# Antibody Fv variants against a UPF0033 domain-containing protein

The target was a UPF0033 domain-containing protein.

Target sequence: MSQEQQMDETADRQLDITAETCPMTFVRTRLALDRMQPGEVLQVLMKGEEPRRNVPRTATEQGHTVLEMVELPEGLTRLRLRKGPA

Starting Fv: VH: EVTLKESGPALVKPTQTLTLTCTFSGFSASASDFQVGWIRQPPGKALEWLANIYLNDFKAYNPSLKNRLTISKDTSKNQVVLTMTNMDPVDTATYYCARMMDGAFAVWGQGTMVTVSS VL: DIQMTQSPSSLSASVGDRVTITCLASEDVYNDLAWYQQKPGKAPKLLIYAASRLQSGVPSRFSGSGSGTDYTLTISSLQPEDFATYYCQQSSVDPLTFGGGTKVEIK

Modelled complex:
């Protein structure tokens, strides 16, 4: 297993929006994705039910793909998104 | 041991709505990494992805079928339900539900054959 | 949509042969590539995920390799139970898409 394959399981960019509320959860996520290249992975850490429902939905509406969504302790969610083609 | 089983009608008339139920065991609908999908296979043809449902009812649909598909989860029954409207003979296929893990469908149900004809 | 093209569509082989099946994606799938085995009347069975990782319980004669758009499933020494149809599938970009299948038949 090469180091490049392990890096493919890690995000190309990390975003922590656990302190944010709508609309900043959407705005910060969209801004992060806009600065990324197609195929790159964004990992988003978020807290609460509203971003867990809405961030993956809005990202897929903009053409990105949800790779993984995992519940973590204390109401946290880890979301991994693949930047879609422009 | 993880298992999934599809249930629903074997015969559907054109224009009717198909409802399929996936009943699973060995993992919970509340699992932190819950992900189940539906895939179909027309006789003698390739597999086609239909929909996935994730933790907290996030859903992804095949865009070619999005206006005909609804996927939902009943956590208390450990079930996932797929509804497909306006069935047509071209929708004749074996329908599978499967647990997705690590980017792949790791465990599949046996499949249920659905025939659409007059 | 990412098209997955498998080759060959069918092949004949003998027990003990090395078998190679290829899967070409129309766009980079970033190693989010799985291989399945399907026998007649049965559901598919996962063999390989993440391009090269062997699923638990799958014999080590199965291996996956490749990157970018080009991926390969190899069976190092074909066994009688390996005569089946094989499918690749990408999970990198929705919609998830499968190859057309490769039928491996006894010679």

All structures and binding outcomes described here were computed, and none was measured.

## Light V93F

The first mutant, light V93F in CDR-L3 (numbering each chain sequentially), gave a large predicted gain over the start. The starting Fv could not be placed reliably on the target, whereas light Phe93 now lay against target Arg82, Gly84 and Pro85. A broad, flat ring probably covered this patch in a way that a short, branched valine could not. This mutant became the incumbent, the design on which further changes were made.

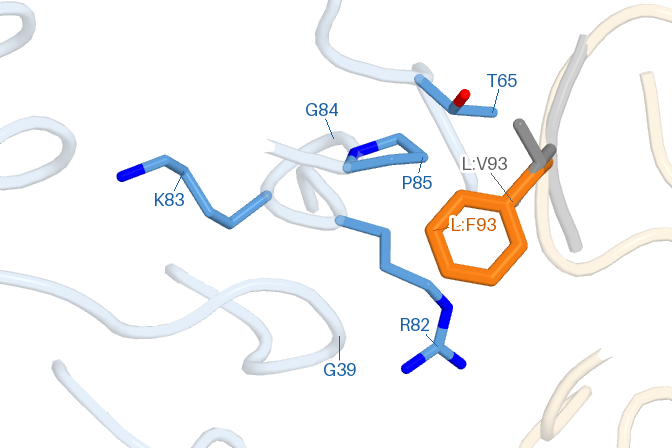
Light V93F, with the old side chain in gray, the new one in orange, and target residues including Arg82, Gly84 and Pro85 in blue. Here and below, any dashes link polar atoms that lie close in one sampled model; the text follows the consensus of the predictions, so the two can differ.

## Light F93Y

Light F93Y was expected to be a weaker binder than the incumbent. The tyrosine kept the contacts with target Arg82 and Pro85 but lost the one with Gly84. Its hydroxyl gained no hydrogen bond, so it may have displaced the ring while offering nothing in return. Light Phe93 stayed.

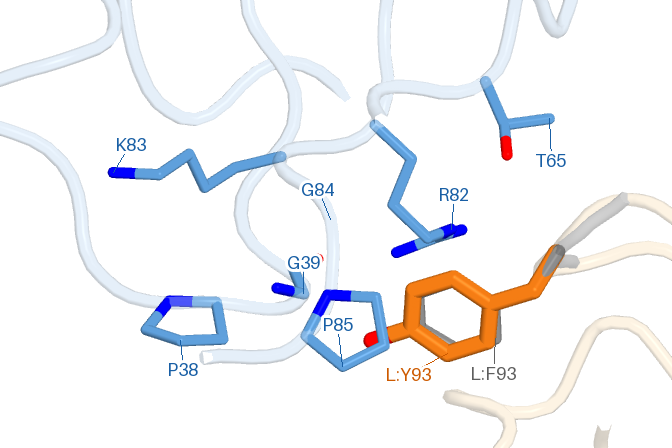
Light F93Y beside target Arg82, Gly84, Pro85 and their neighbors.

## Light Y30N+S91I

Combining light Y30N+S91I brought a large predicted loss. In the incumbent, light Tyr30 of CDR-L1 rested on target Gly39 and Arg82, while light Ser91 of CDR-L3 only grazed target Leu67. The mutant had no dependable binding geometry. Removing the ring was a plausible cause, but the bulkier isoleucine could also have disturbed its loop, and neither change was kept.

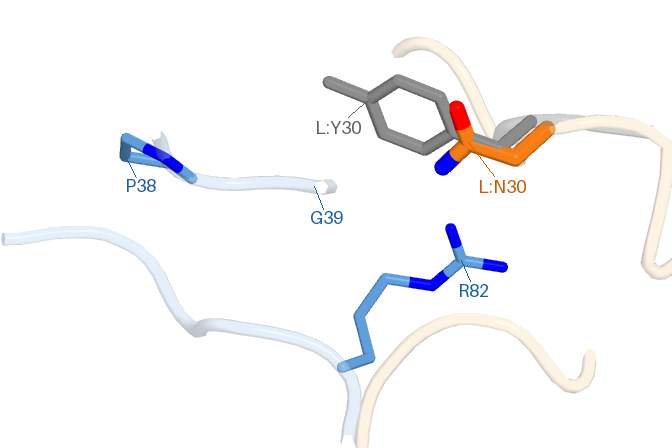
Light Y30N with target Pro38, Gly39 and Arg82.

## Heavy F58Y

For heavy F58Y, in CDR-H2, the prediction was a weaker binder. Heavy Phe58 had touched both the target's helical residues Pro56, Arg57 and Thr60 and its strand residue Val66. Tyrosine traded Arg57 for Met69 and formed a hydrogen bond to Thr60. A hydroxyl gives up its bonds to water when it is buried, and the new bond may not have repaid that cost. The incumbent kept its phenylalanine.

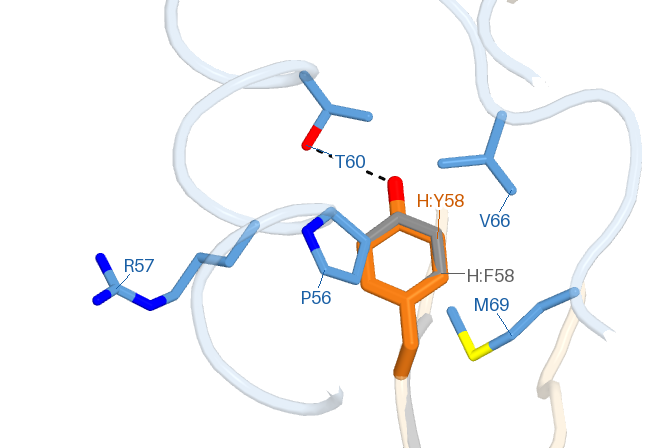
Heavy F58Y among target Pro56, Arg57, Thr60, Val66 and Met69.

## Light F93R

A large predicted loss followed from light F93R. Where light Phe93 had covered target Arg82, Gly84 and Pro85, the arginine mutant could not be modelled in any trustworthy position. The change removed an aromatic face and introduced a positive charge where target Arg82 had been a neighbor, and either could have hurt. It was dropped.

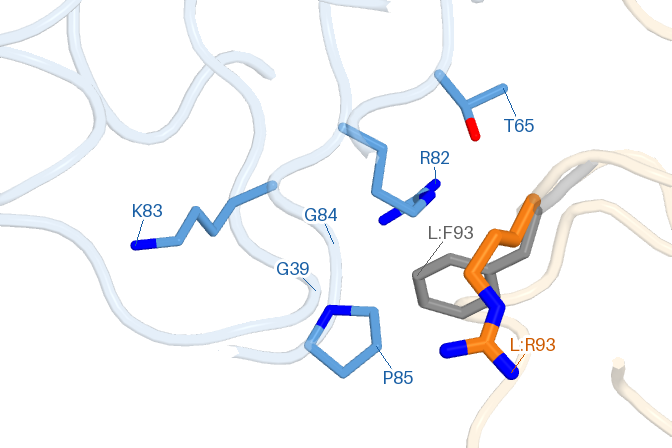
Light F93R and the target patch around Arg82, Lys83, Gly84 and Pro85.

## Heavy L55D

Heavy L55D, in CDR-H2, was expected to weaken binding. The leucine had nestled against target Arg52, Met69, Val70 and Glu71. Aspartate formed a salt bridge with Arg52 but also sat close to the negatively charged Glu71, and nearby heavy Tyr54 picked up target Met69. Lost packing and charge repulsion probably outweighed the new ion pair, a risk wherever a site presents both charges together. Heavy Leu55 was retained.

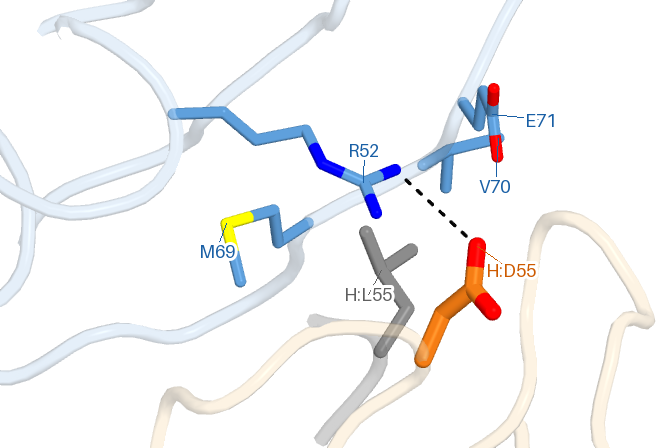
Heavy L55D with target Arg52, Met69, Val70 and Glu71.

## Heavy Y54L

The CDR-H2 change heavy Y54L came out as a predicted loss. Tyrosine had leaned on target Val66, while leucine touched Met69 instead. This suggested that hydrophobicity alone was not enough here, and that the shape or reach of a ring mattered for meeting Val66. The incumbent stood.

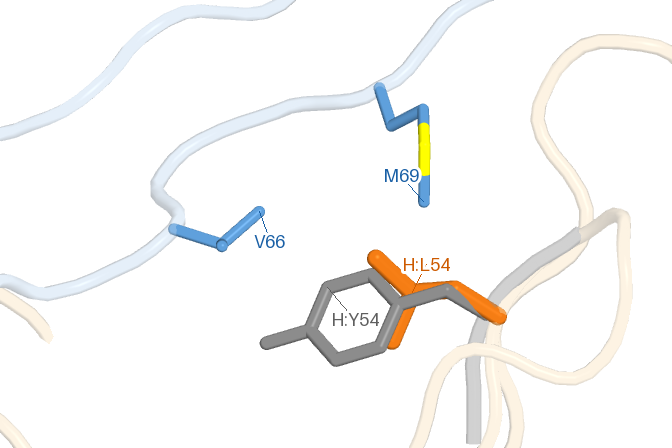
Heavy Y54L next to target Val66 and Met69.

## Light S52K

With light S52K, predicted binding was essentially unchanged. Neither serine nor lysine at this CDR-L2 position made a lasting contact with the target, so the extra length and charge apparently had little to act on. The change was not carried forward.

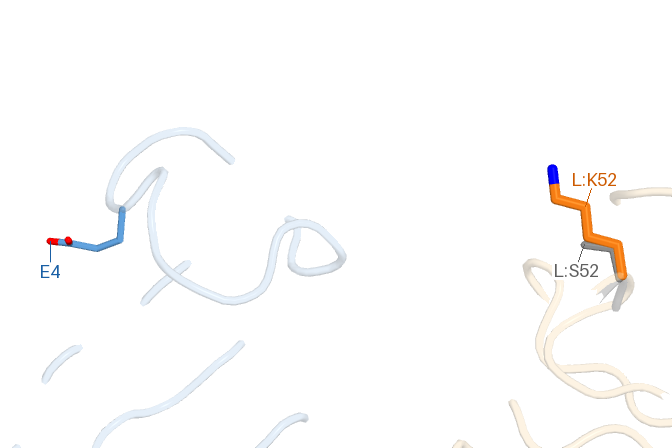
Light S52K, shown with target Glu4.

## Heavy N56F

Heavy N56F was expected to be a stronger binder. The asparagine in CDR-H2 had touched only target Arg52, while phenylalanine also reached Met69, Glu71 and Thr77. A ring can lie against methionine and the carbon stems of charged side chains, which may explain why it suited such a polar-looking site.

Its neighbors adjusted too. Heavy Tyr54 gained a hydrogen bond to the backbone of target Val66, and heavy Leu55 let go of target Met69 and Val70. The mutant became the incumbent, carrying light V93F and heavy N56F.

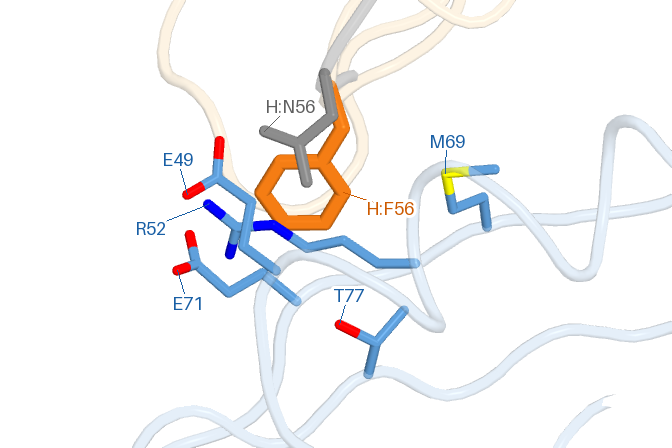
Heavy N56F with target Glu49, Arg52, Met69, Glu71 and Thr77.

## Light F93R on the heavy N56F background

Made on the new incumbent, light F93R again produced a large predicted loss. Light Phe93 had been touching target Gly39, Arg82, Gly84 and Pro85, of which arginine kept only Pro85. Light Asp94 also came away from target Thr65. Heavy Leu55 recovered target Met69 and Val70, but the heavy chain apparently could not make up for the missing light-chain ring, and light Phe93 stayed.

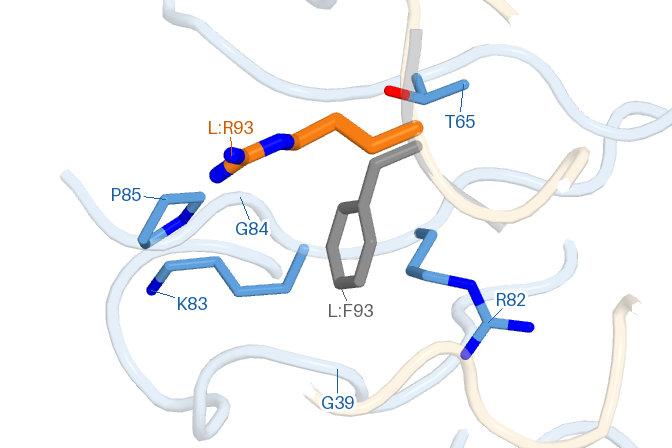
Light F93R with target residues including Gly39, Thr65, Arg82 and Pro85.

## Light S92D

The light S92D mutant was expected to be a much weaker binder. Light Ser92 in CDR-L3 had fitted closely against target Arg82, hydrogen-bonding to it through both backbone and side chain. With aspartate, no reliable complex emerged. An acid beside an arginine can look attractive, but this spot probably depended on the small size and exact geometry of serine, which was kept.

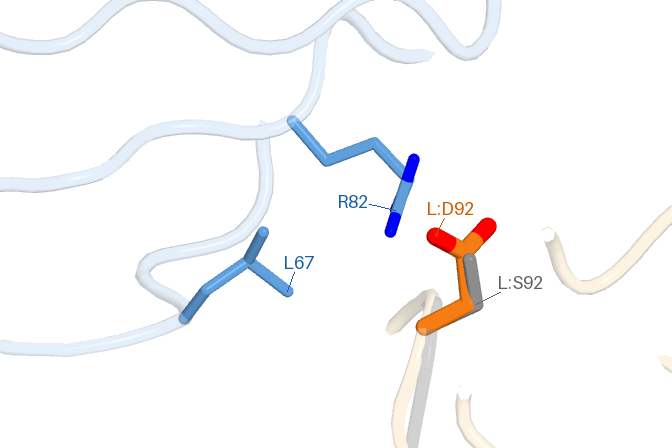
Light S92D laid onto the incumbent's pose, with target Leu67 and Arg82.

## Heavy Y54R

Heavy Y54R led to a large predicted loss. The tyrosine had both touched target Val66 and hydrogen-bonded to its backbone, whereas the mutant's placement was too uncertain to assign contacts. Like the leucine result, this pointed to a preference for a ring, and a charge beside the nonpolar valine probably added a penalty. The change was discarded.

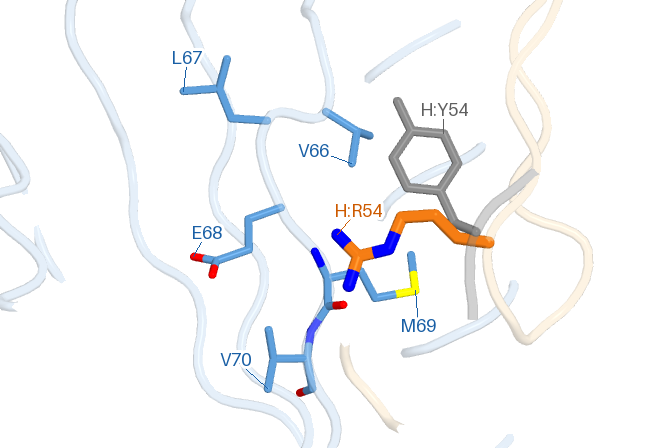
Heavy Y54R superimposed on the incumbent's pose, along target Val66 to Val70.

## Light Y30L

A much weaker binder was predicted for light Y30L. Light Tyr30 had covered target Gly39 and Arg82, and with leucine the Fv no longer settled convincingly on the target. Unlike the earlier paired change, this one isolated the position. A flat ring plausibly lay against glycine and arginine better than a branched side chain could, and the tyrosine remained.

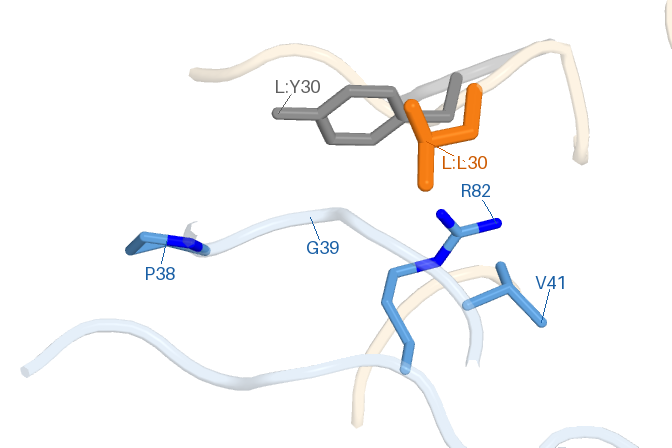
Light Y30L placed on the incumbent's pose, with target Pro38, Gly39, Val41 and Arg82.

## Heavy S32L + light R53Y

Together, heavy S32L + light R53Y gave a large predicted loss. In CDR-H1, heavy Leu32 kept the serine's packing and backbone-to-backbone hydrogen bond with target Glu71. In CDR-L2, light position 53 had no persistent target contact before or after. The contacts did not explain the result, and neither change could be blamed alone. Both were left behind.

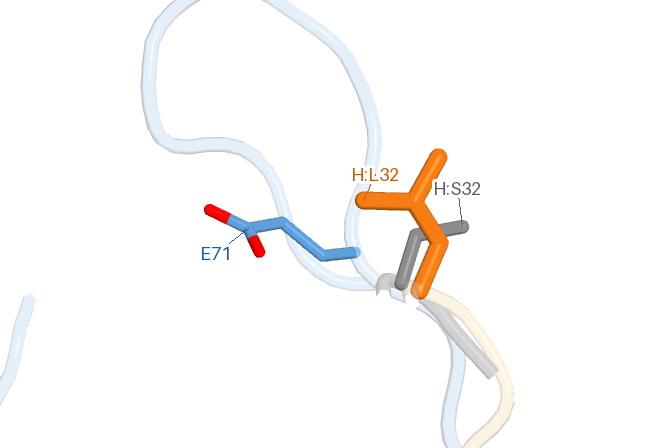
Heavy S32L beside target Glu71.

## Heavy D102E + light S91Y

Heavy D102E + light S91Y was expected to be a weaker binder. Heavy position 102 in CDR-H3 made no stable target contact with either acid, and light Tyr91 merely brushed target Leu67, as serine had. Elsewhere, heavy Tyr54 lost its hydrogen bond to target Val66, while heavy Leu55 regained target Met69 and Val70. The added bulk may have shifted the interface without extending it, though the two changes could not be separated. The incumbent was retained.

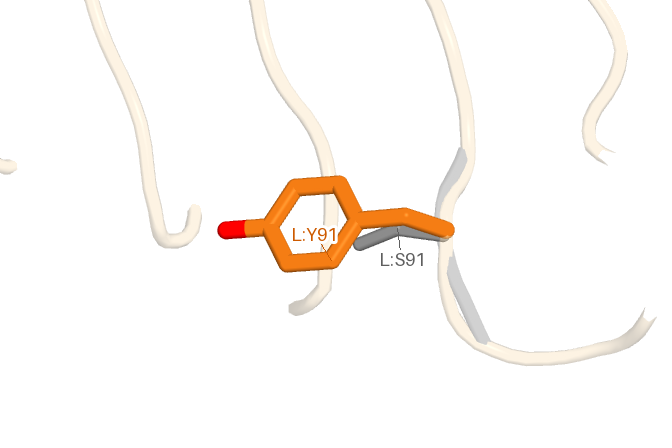
Light S91Y, with no target residue near enough to be drawn.

## Heavy Y54F+G103L

The pair heavy Y54F+G103L yielded a predicted gain. Heavy Phe54 stayed against target Val66 but, lacking a hydroxyl, gave up the hydrogen bond. In CDR-H3, heavy Leu103 reached target Leu67, where glycine had made no consistent contact. The new hydrophobic pairing was one plausible contribution and a less polar ring was another, but neither change was tested alone. Both entered the incumbent.

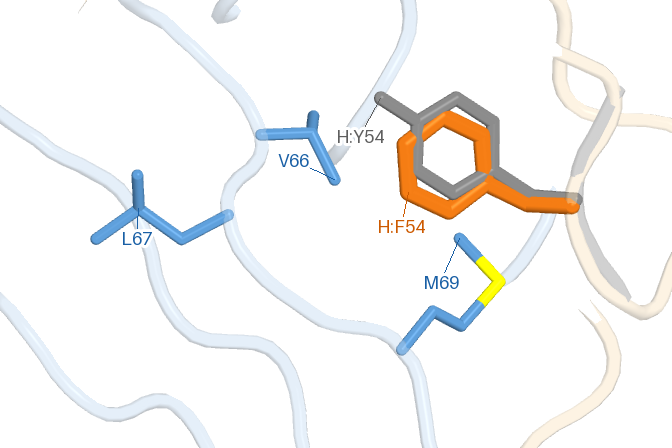
Heavy Y54F with target Val66, Leu67 and Met69.

## Heavy F56W

Heavy F56W left predicted binding about level. Tryptophan touched target Arg52, Met69 and Glu71 as phenylalanine had, but lost Thr77. The site seemed to accept a larger ring without benefiting from it, and heavy Phe56 was kept.

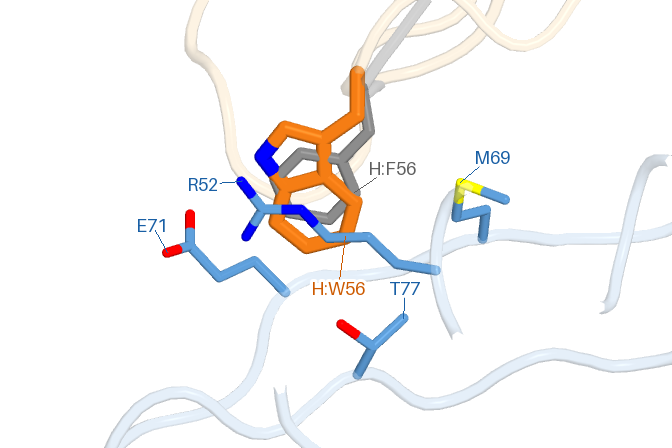
Heavy F56W with target Arg52, Met69, Glu71 and Thr77.

## Light V93F + heavy Y54F+N56F+G103L

The best design overall carried light V93F + heavy Y54F+N56F+G103L. It was expected to be a much stronger binder than the start, and its interface was modelled with confidence.

Final Fv: VH: EVTLKESGPALVKPTQTLTLTCTFSGFSASASDFQVGWIRQPPGKALEWLANIFLFDFKAYNPSLKNRLTISKDTSKNQVVLTMTNMDPVDTATYYCARMMDLAFAVWGQGTMVTVSS VL: DIQMTQSPSSLSASVGDRVTITCLASEDVYNDLAWYQQKPGKAPKLLIYAASRLQSGVPSRFSGSGSGTDYTLTISSLQPEDFATYYCQQSSFDPLTFGGGTKVEIK

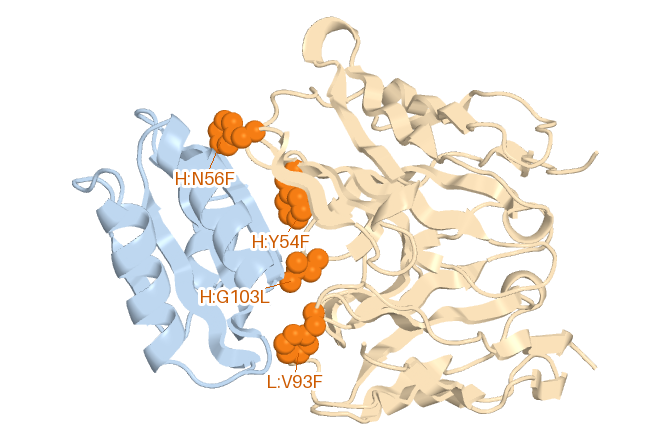
The whole final complex, with the target in pale blue, the binder in pale orange and the side chains that differ from the start as orange spheres.

## What the target wanted from a binder

On the light chain, the predictions favored a close fit around target Arg82. Light Tyr30 and Phe93 both lay against it and target Gly39, light Ser92 hydrogen-bonded to it, and light Asp32 supplied a salt bridge. Light Asp94 held target Thr65 through packing and a backbone hydrogen bond, although neither aspartate was varied. Every replacement tried for light Tyr30, Ser92 or Phe93 was a predicted loss.

On the heavy chain, they favored hydrophobic side chains along the target strand from Val66 to Glu71 and the nearby helical surface. That meant an aromatic ring at heavy 54 against target Val66, leucine at heavy 55 against Glu71, phenylalanine or tryptophan at heavy 56 across Arg52, Met69 and Glu71, and phenylalanine at heavy 58 among Pro56, Thr60, Val66 and Met69. Heavy Ser32 added a backbone hydrogen bond to target Glu71. Heavy Leu103 on target Leu67 was supported only together with heavy Y54F.

The predictions went against putting a charge at heavy 54 or 55 or at light 92 or 93, swapping the rings at light 30 or heavy 54 for leucine, and adding a hydroxyl to light Phe93 or heavy Phe58. They favored preserving good packing over trading it for a new hydrogen bond or salt bridge.